The target was the YhcG N-terminal domain-containing protein from Leptotrichia.

Target sequence: MNKIEKGIESNMVYLQIKELMENTRKQVFVKINNILVQTYWKIGKIIIEDEQKNNERAEYGKKLLKELSKKLTKEYGKGFSKSNLFNMRKFYLKYQKEGVS

Starting minibinder: MDLEKMSDEERGDVILDAISIKTFGNPEIVRLAKEVVEKKGYEKLYKAFAKASNLPDDDFKKLLEELLAA

Modelled complex:
Amino acid sequence: MNKIEKGIESNMVYLQIKELMENTRKQVFVKINNILVQTYWKIGKIIIEDEQKNNERAEYGKKLLKELSKKLTKEYGKGFSKSNLFNMRKFYLKYQKEGVS
Amino acid sequence: MDLEKMSDEERGDVILDAISIKTFGNPEIVRLAKEVVEKKGYEKLYKAFAKASNLPDDDFKKLLEELLAA
Repeated sequence: MNKIEKGIESNMVYLQIKELMENTRKQVFVKINNILVQTYWKIGKIIIEDEQKNNERAEYGKKLLKELSKKLTKEYGKGFSKSNLFNMRKFYLKYQKEGVS
Repeated sequence: MDLEKMSDEERGDVILDAISIKTFGNPEIVRLAKEVVEKKGYEKLYKAFAKASNLPDDDFKKLLEELLAA
């Protein structure tokens, strides 16, 4: 084998490893995003399902979000304001309908 | 809900809504995220959102601005 053919072979191995690494990193980012999105969606689902079970009082839902916000903020920190929990609730409703079609 | 089974466009729409939740509806960050999709594509946004799980909103905003400038 001449020097040009040896350089081409090592470059091909490098390119194969590079492509593997890039694809692996992409898959990691996709999986992280999937977990994060599903968490917000599932929190919204839990809230909606609890509201449906306790539909006898209109003020129950307002108290629920207030209490959840207080406890979740204490346990996990920023990200669980009442408005943010309400938005997670809306997030579930938005993508529940699209799954029907 | 499974982002891995969605098209890039569907995934982008879901991720934009999730960014709004993460950033408490911050209108400047939401606008920047939409601009990243328009000018740089959905892949750039989903990579930025994956990093956002460990970033304060100001650092995430800076990341989006850097993506738009590149």

All structures here were computed rather than measured, as was every verdict on whether a swap strengthened, weakened or maintained binding.

## Mutant 1: L3S and E4P

In the binder's N-terminal loop, Leu3 lay against the target's Asn33, Asn34 and Val37, with a backbone hydrogen bond to Asn34. Its neighbor Glu4 touched the target's Val30 and formed a salt bridge with Lys31. Predicted affinity fell relative to the starting design, which remained the parent. The pose changed, and neither new residue kept a stable contact. Losing both a hydrophobic anchor and a charge pair probably loosened the loop.

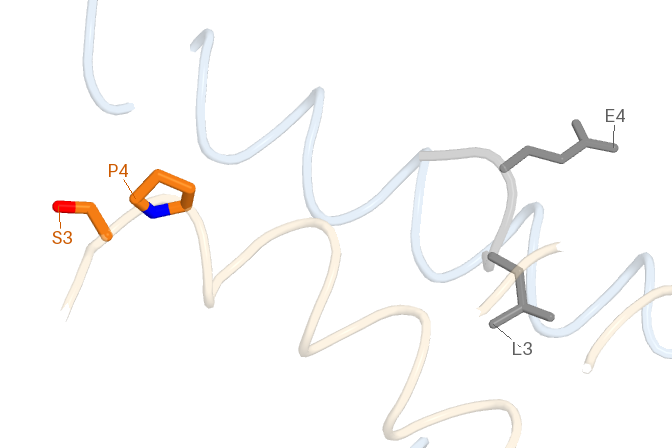
L3S and E4P with the old binder overlaid on the new pose, old side chains gray and new ones orange; target residues, blue in close-ups, are too distant to appear here. Each close-up shows one of several predicted models, with close polar atoms joined by dashes; the text counts only contacts that most of the models share.

## Mutant 2: F49Y and S53H

The binder's Phe49, in helix 3, rested on the target's Asn33 and Leu36, while Ser53 in the following loop met Leu36. With both swaps, predicted affinity rose, and this mutant became the parent. Tyr49 additionally reached the target's Val37, and His53 stayed on Leu36. Fuller coverage of this hydrophobic patch may have helped, though neither swap was tested alone.

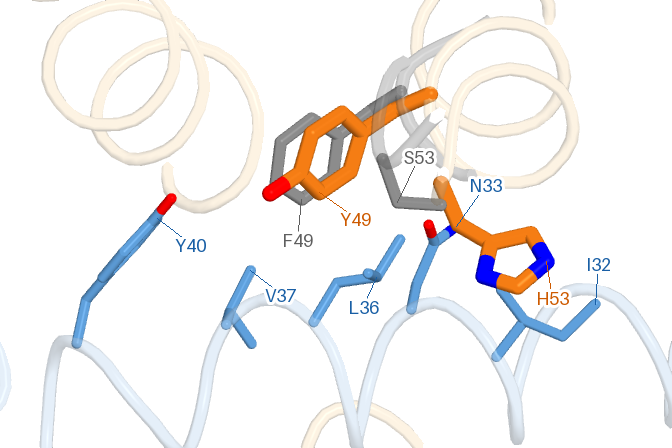
F49Y and S53H beside the target's Asn33, Leu36 and Val37.

## Mutant 3: A50G

Ala50 in binder helix 3 nestled against the target's Phe29 and Ile32, its backbone hydrogen-bonded to Asn33. Predicted affinity fell sharply. Gly50 kept only the hydrogen bond, and the binder's Leu3 lost touch with the target's Val37. The missing methyl likely left a gap, and glycine also tends to destabilize helices.

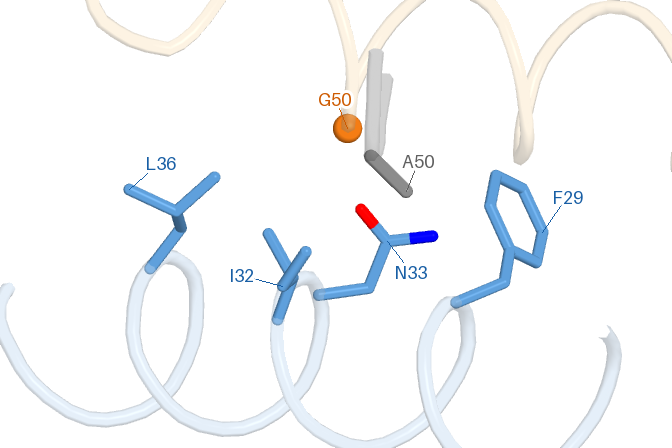
A50G with the target's Phe29, Ile32, Asn33 and Leu36.

## Mutant 4: I15V

Ile15, in the binder's first helix, touched the target's Asn33. Shortening it brought a large fall in predicted affinity, and the mutant could not be placed reliably. That contact hardly explains so much; Ile15 may also have supported the binder's own fold.

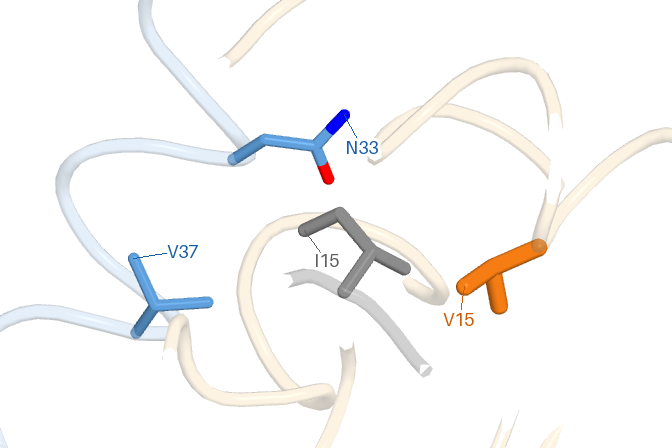
I15V overlaid on the parent's pose, near the target's Asn33 and Val37.

## Mutant 5: D17E and K51T

Asp17 in binder helix 1 touched the target's Phe91, formed a salt bridge with Lys94 and hydrogen-bonded to Tyr95. Lys51 in helix 3 leaned on the target's Phe29. Predicted affinity fell far below the parent's. Glu17 preserved the ring contact and salt bridge but not the hydrogen bond, perhaps because it was too long, while Thr51 made no lasting contact. Either loss could have mattered.

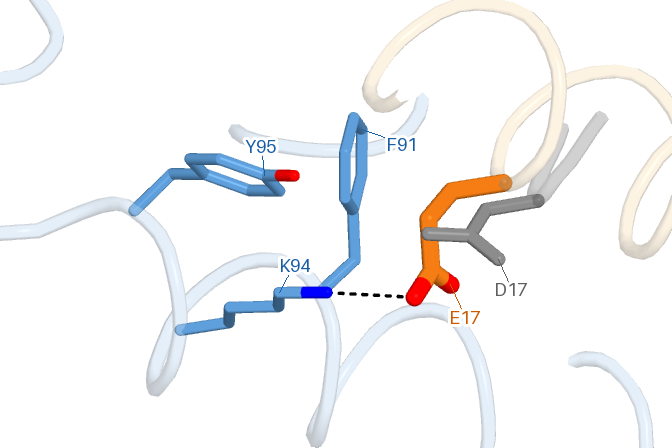
D17E among the target's Phe91, Lys94 and Tyr95.

## Mutant 6: M1A and H53Y

The binder's Met1 lay among the target's Val37, Trp41, Phe91 and Tyr95, with a backbone hydrogen bond to Gln38. His53 sat on the target's Leu36. The pair caused a steep fall in predicted affinity and left the binding mode uncertain. Alanine probably could not fill methionine's aromatic pocket, but Tyr53 may have contributed too.

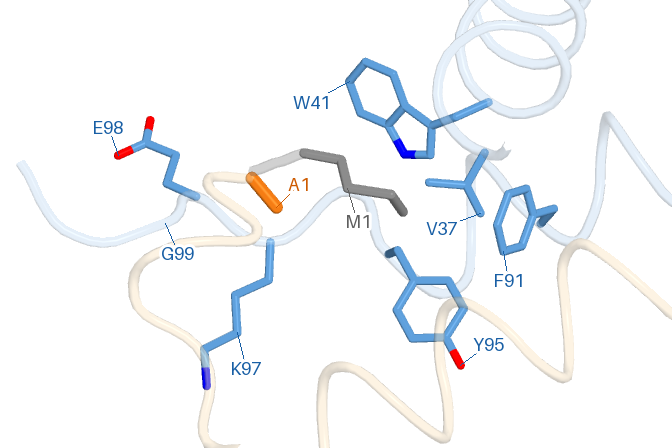
M1A overlaid on the parent's pose, with the target's Val37, Trp41, Phe91 and Tyr95.

## Mutant 7: L3I

This swap put an isomer in place of the binder's Leu3, which met the target's Asn33, Asn34 and Val37. Predicted affinity fell heavily, and no dependable pose emerged. Since isoleucine is similarly hydrophobic but branches nearer the backbone, shape seemed to matter here.

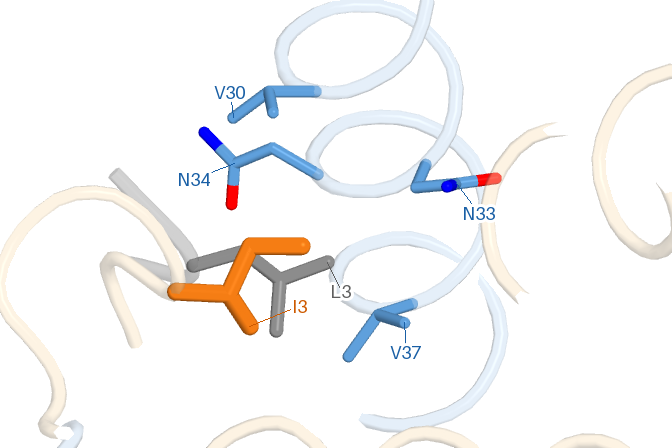
L3I near the target's Val30, Asn33, Asn34 and Val37.

## Mutant 8: M1Q

Glutamine replaced the binder's Met1, the residue surrounded by the target's Val37, Trp41, Phe91 and Tyr95. The result was a large fall in predicted affinity, with no trustworthy placement. Glutamine has roughly methionine's reach, so its polar amide was probably a poor match for this greasy pocket.

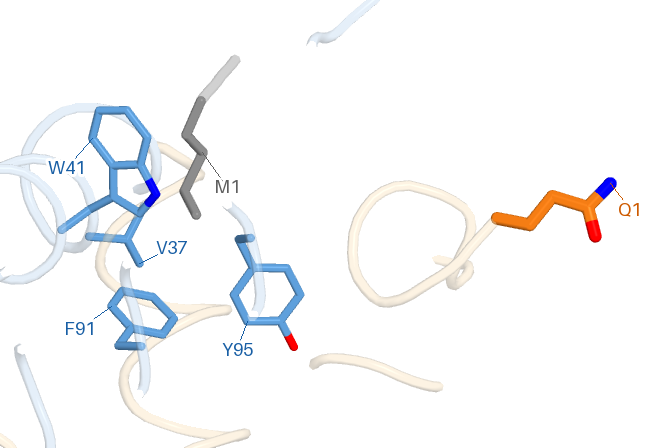
M1Q overlaid on the parent's pose, amid the target's Val37, Trp41, Phe91 and Tyr95.

## Mutant 9: L3Y

Here the binder's Leu3, tucked against the target's Asn33, Asn34 and Val37, became aromatic. Predicted affinity fell steeply, and the complex was not modelled convincingly. The ring may have been too bulky. Together with the serine and isoleucine mutants, this suggested a close fit around leucine.

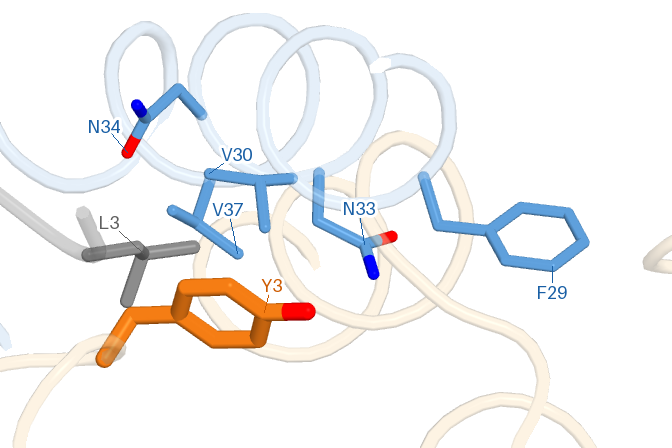
L3Y overlaid on the parent's pose, by the target's Val30, Asn33, Asn34 and Val37.

## Mutant 10: V14W and D17L

Both swaps were in binder helix 1. Val14 contacted the target's Val37, Phe91 and Tyr95, while Asp17 touched Phe91 and made polar bonds to Lys94 and Tyr95. Predicted affinity fell a long way, and the pose became unreliable. Tryptophan could have crowded the site, and leucine cannot make aspartate's side-chain bonds; their effects were not separated.

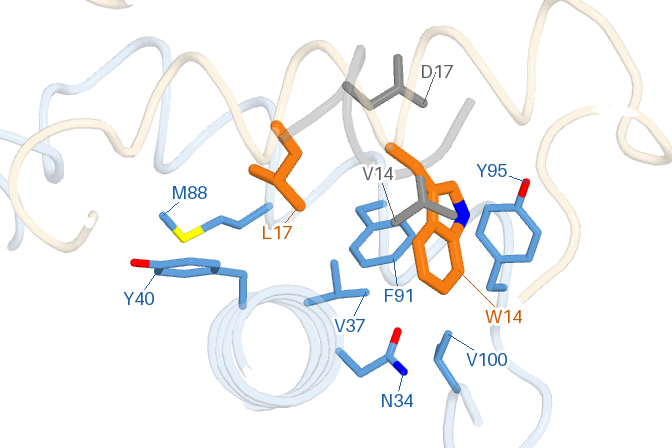
V14W and D17L with the target's Val37, Tyr40, Met88, Phe91 and Tyr95.

## Mutant 11: M1A and D17E

The binder's Met1 and Asp17 both met the target's Phe91 and Tyr95, with Met1 also reaching Val37 and Trp41, and Asp17 pairing with Lys94. Combining these swaps made predicted affinity fall sharply, without a credible pose. They plausibly weakened the same aromatic patch from two sides, although neither was tried singly.

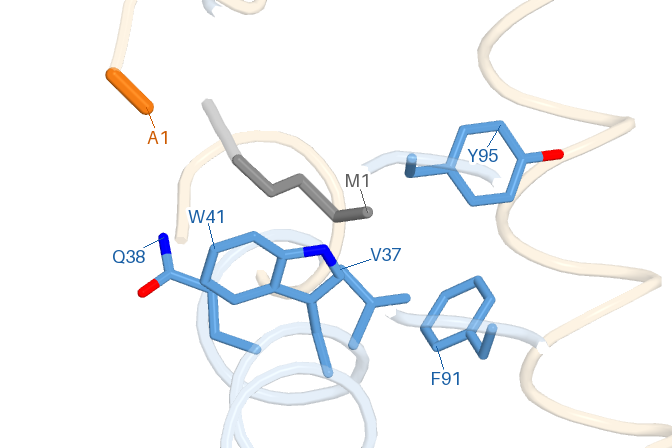
M1A overlaid on the parent's pose, beside the target's Val37, Gln38, Trp41, Phe91 and Tyr95.

## Mutant 12: F24Q

Phe24, in the loop after binder helix 1, lay against Lys78 and Gly79 in a target loop. Predicted affinity rose, so this mutant took over as the parent. Gln24 touched only the target's Lys78, which also gained a salt bridge from the binder's Asp57. A polar side chain may have suited this charged spot better, leaving the lysine free to pair.

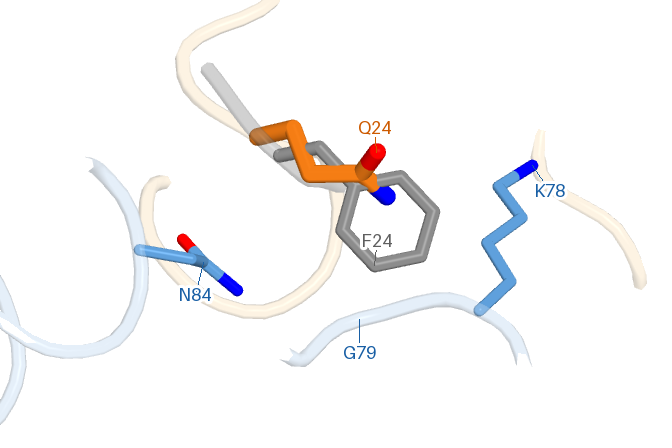
F24Q near the target's Lys78, Gly79 and Asn84.

## Mutant 13: Y49L

The binder's Tyr49 spanned the target's Asn33, Leu36 and Val37. With leucine there, predicted affinity fell. Leu49 kept Asn33 and Leu36 but missed Val37. Other binder residues in and after helix 3 gained contacts, while Met1, Leu3 and Glu4 lost their contacts with the target's Phe91, Val37 and Lys31, respectively. Tyrosine's reach may have helped seat both regions together.

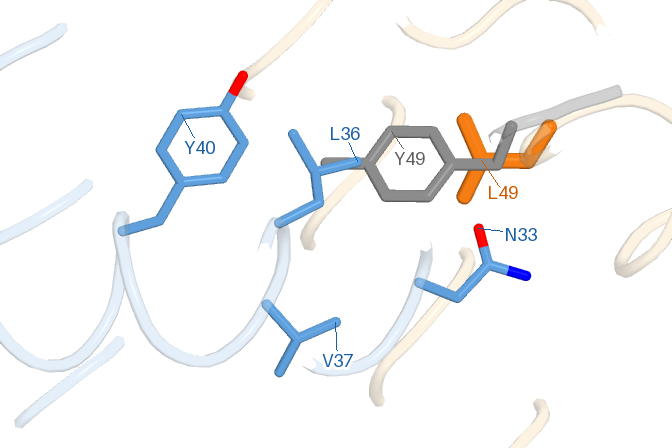
Y49L with the target's Asn33, Leu36, Val37 and Tyr40.

## Mutant 14: Y46Q

Tyr46 in binder helix 3 rested against the target's Lys26 and Val30 and hydrogen-bonded to Asn33 through the backbone. Predicted affinity held about steady, and the parent was kept. Gln46 retained only the hydrogen bond. The binder's Glu4 and Lys22 also stopped pressing against the target's Lys31 and Tyr40, respectively. The ring apparently contributed little, despite its contacts.

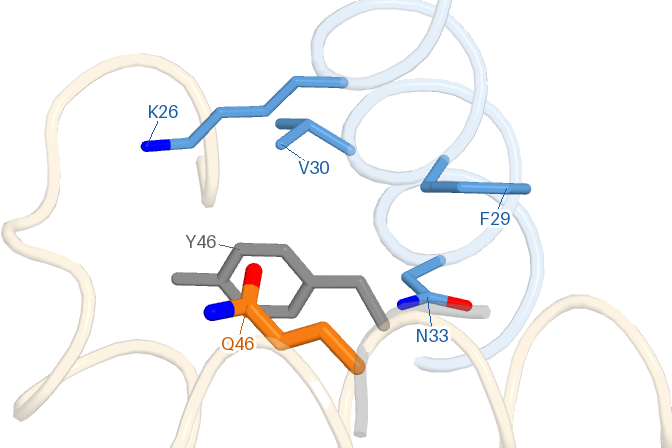
Y46Q beside the target's Lys26, Phe29, Val30 and Asn33.

## Mutant 15: I21W and Y49M

Ile21 in binder helix 1 fitted among the target's Tyr40, Asn87, Met88 and Phe91, with a backbone hydrogen bond to Asn84. Tyr49 covered the target's Asn33, Leu36 and Val37. A large fall in predicted affinity followed, and the binder's position was left in doubt. Tryptophan may have overfilled the pocket, but losing the tyrosine could also have hurt.

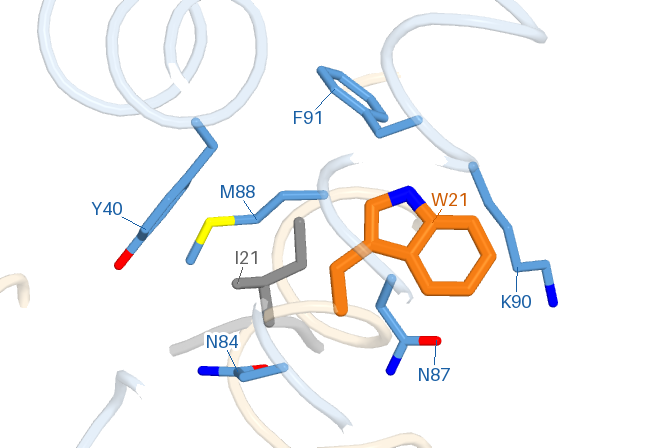
I21W among the target's Tyr40, Asn84, Asn87, Met88 and Phe91.

## Mutant 16: Y49L and A50G

These binder neighbors shared the target's Asn33, with Tyr49 also covering Leu36 and Val37, and Ala50 meeting Phe29 and Ile32. Predicted affinity fell, though less severely than with A50G alone in the earlier parent. Leu49 missed Val37, Gly50 kept just its hydrogen bond, and the binder's Asp2 and Leu3 lost their hydrogen bonds to the target's Asn34. The binder's His53 newly reached the target's Ile32, perhaps partly making up for the missing methyl.

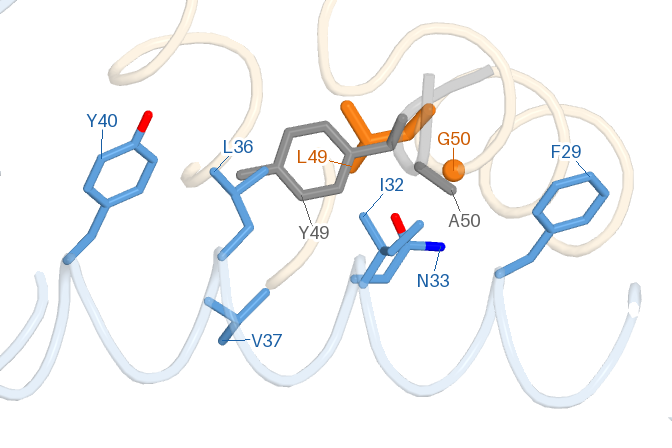
Y49L and A50G with the target's Phe29, Ile32, Asn33, Leu36 and Val37.

## Mutant 17: A50G

The binder's Ala50, set against the target's Phe29 and Ile32, was swapped alone in the parent carrying Gln24. Predicted affinity fell sharply. Gly50 again kept only the backbone bond to the target's Asn33, and the salt bridge from binder Asp8 to target Lys26 disappeared. New contacts from the binder's Tyr46 and Lys51 apparently could not replace the methyl.

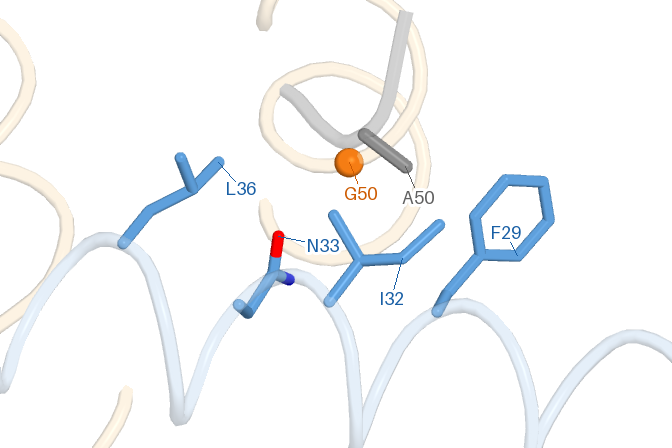
A50G next to the target's Phe29, Ile32, Asn33 and Leu36.

## What the predictions favored

The best design was mutant 12, carrying F24Q, F49Y and S53H, with predicted affinity far above the starting design's and a confidently modelled interface.

Final sequence: MDLEKMSDEERGDVILDAISIKTQGNPEIVRLAKEVVEKKGYEKLYKAYAKAHNLPDDDFKKLLEELLAA

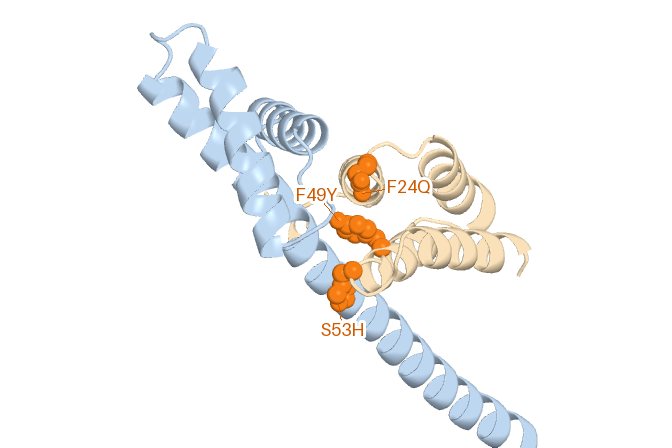
The final complex, with the target pale blue, the binder pale orange and the side chains changed from the start as orange spheres.

The predictions favored well-fitted hydrophobic residues against the target's helices. On the binder, that meant a long nonpolar Met1 in the pocket by the target's Trp41, Phe91 and Tyr95, Leu3 against Asn33, Asn34 and Val37, and Ile15 beside Asn33. Binder helix 3 did best with Tyr49 reaching the target's Leu36 and Val37, and Ala50 against Phe29 and Ile32. Position 46 tolerated losing its ring.

Polar partners suited the target's lysines: binder Glu4 for Lys31, Asp17 for Lys94, and Gln24 with Asp57 for Lys78. The evidence for keeping the binder's Glu4, Val14, Asp17, Ile21 and His53 came only from paired swaps.

The predictions argued against a small or polar residue at binder position 1, glycine at 50, leucine at 49 and, less certainly, tryptophan at 14 or 21. Even swaps as conservative as L3I and I15V were best avoided.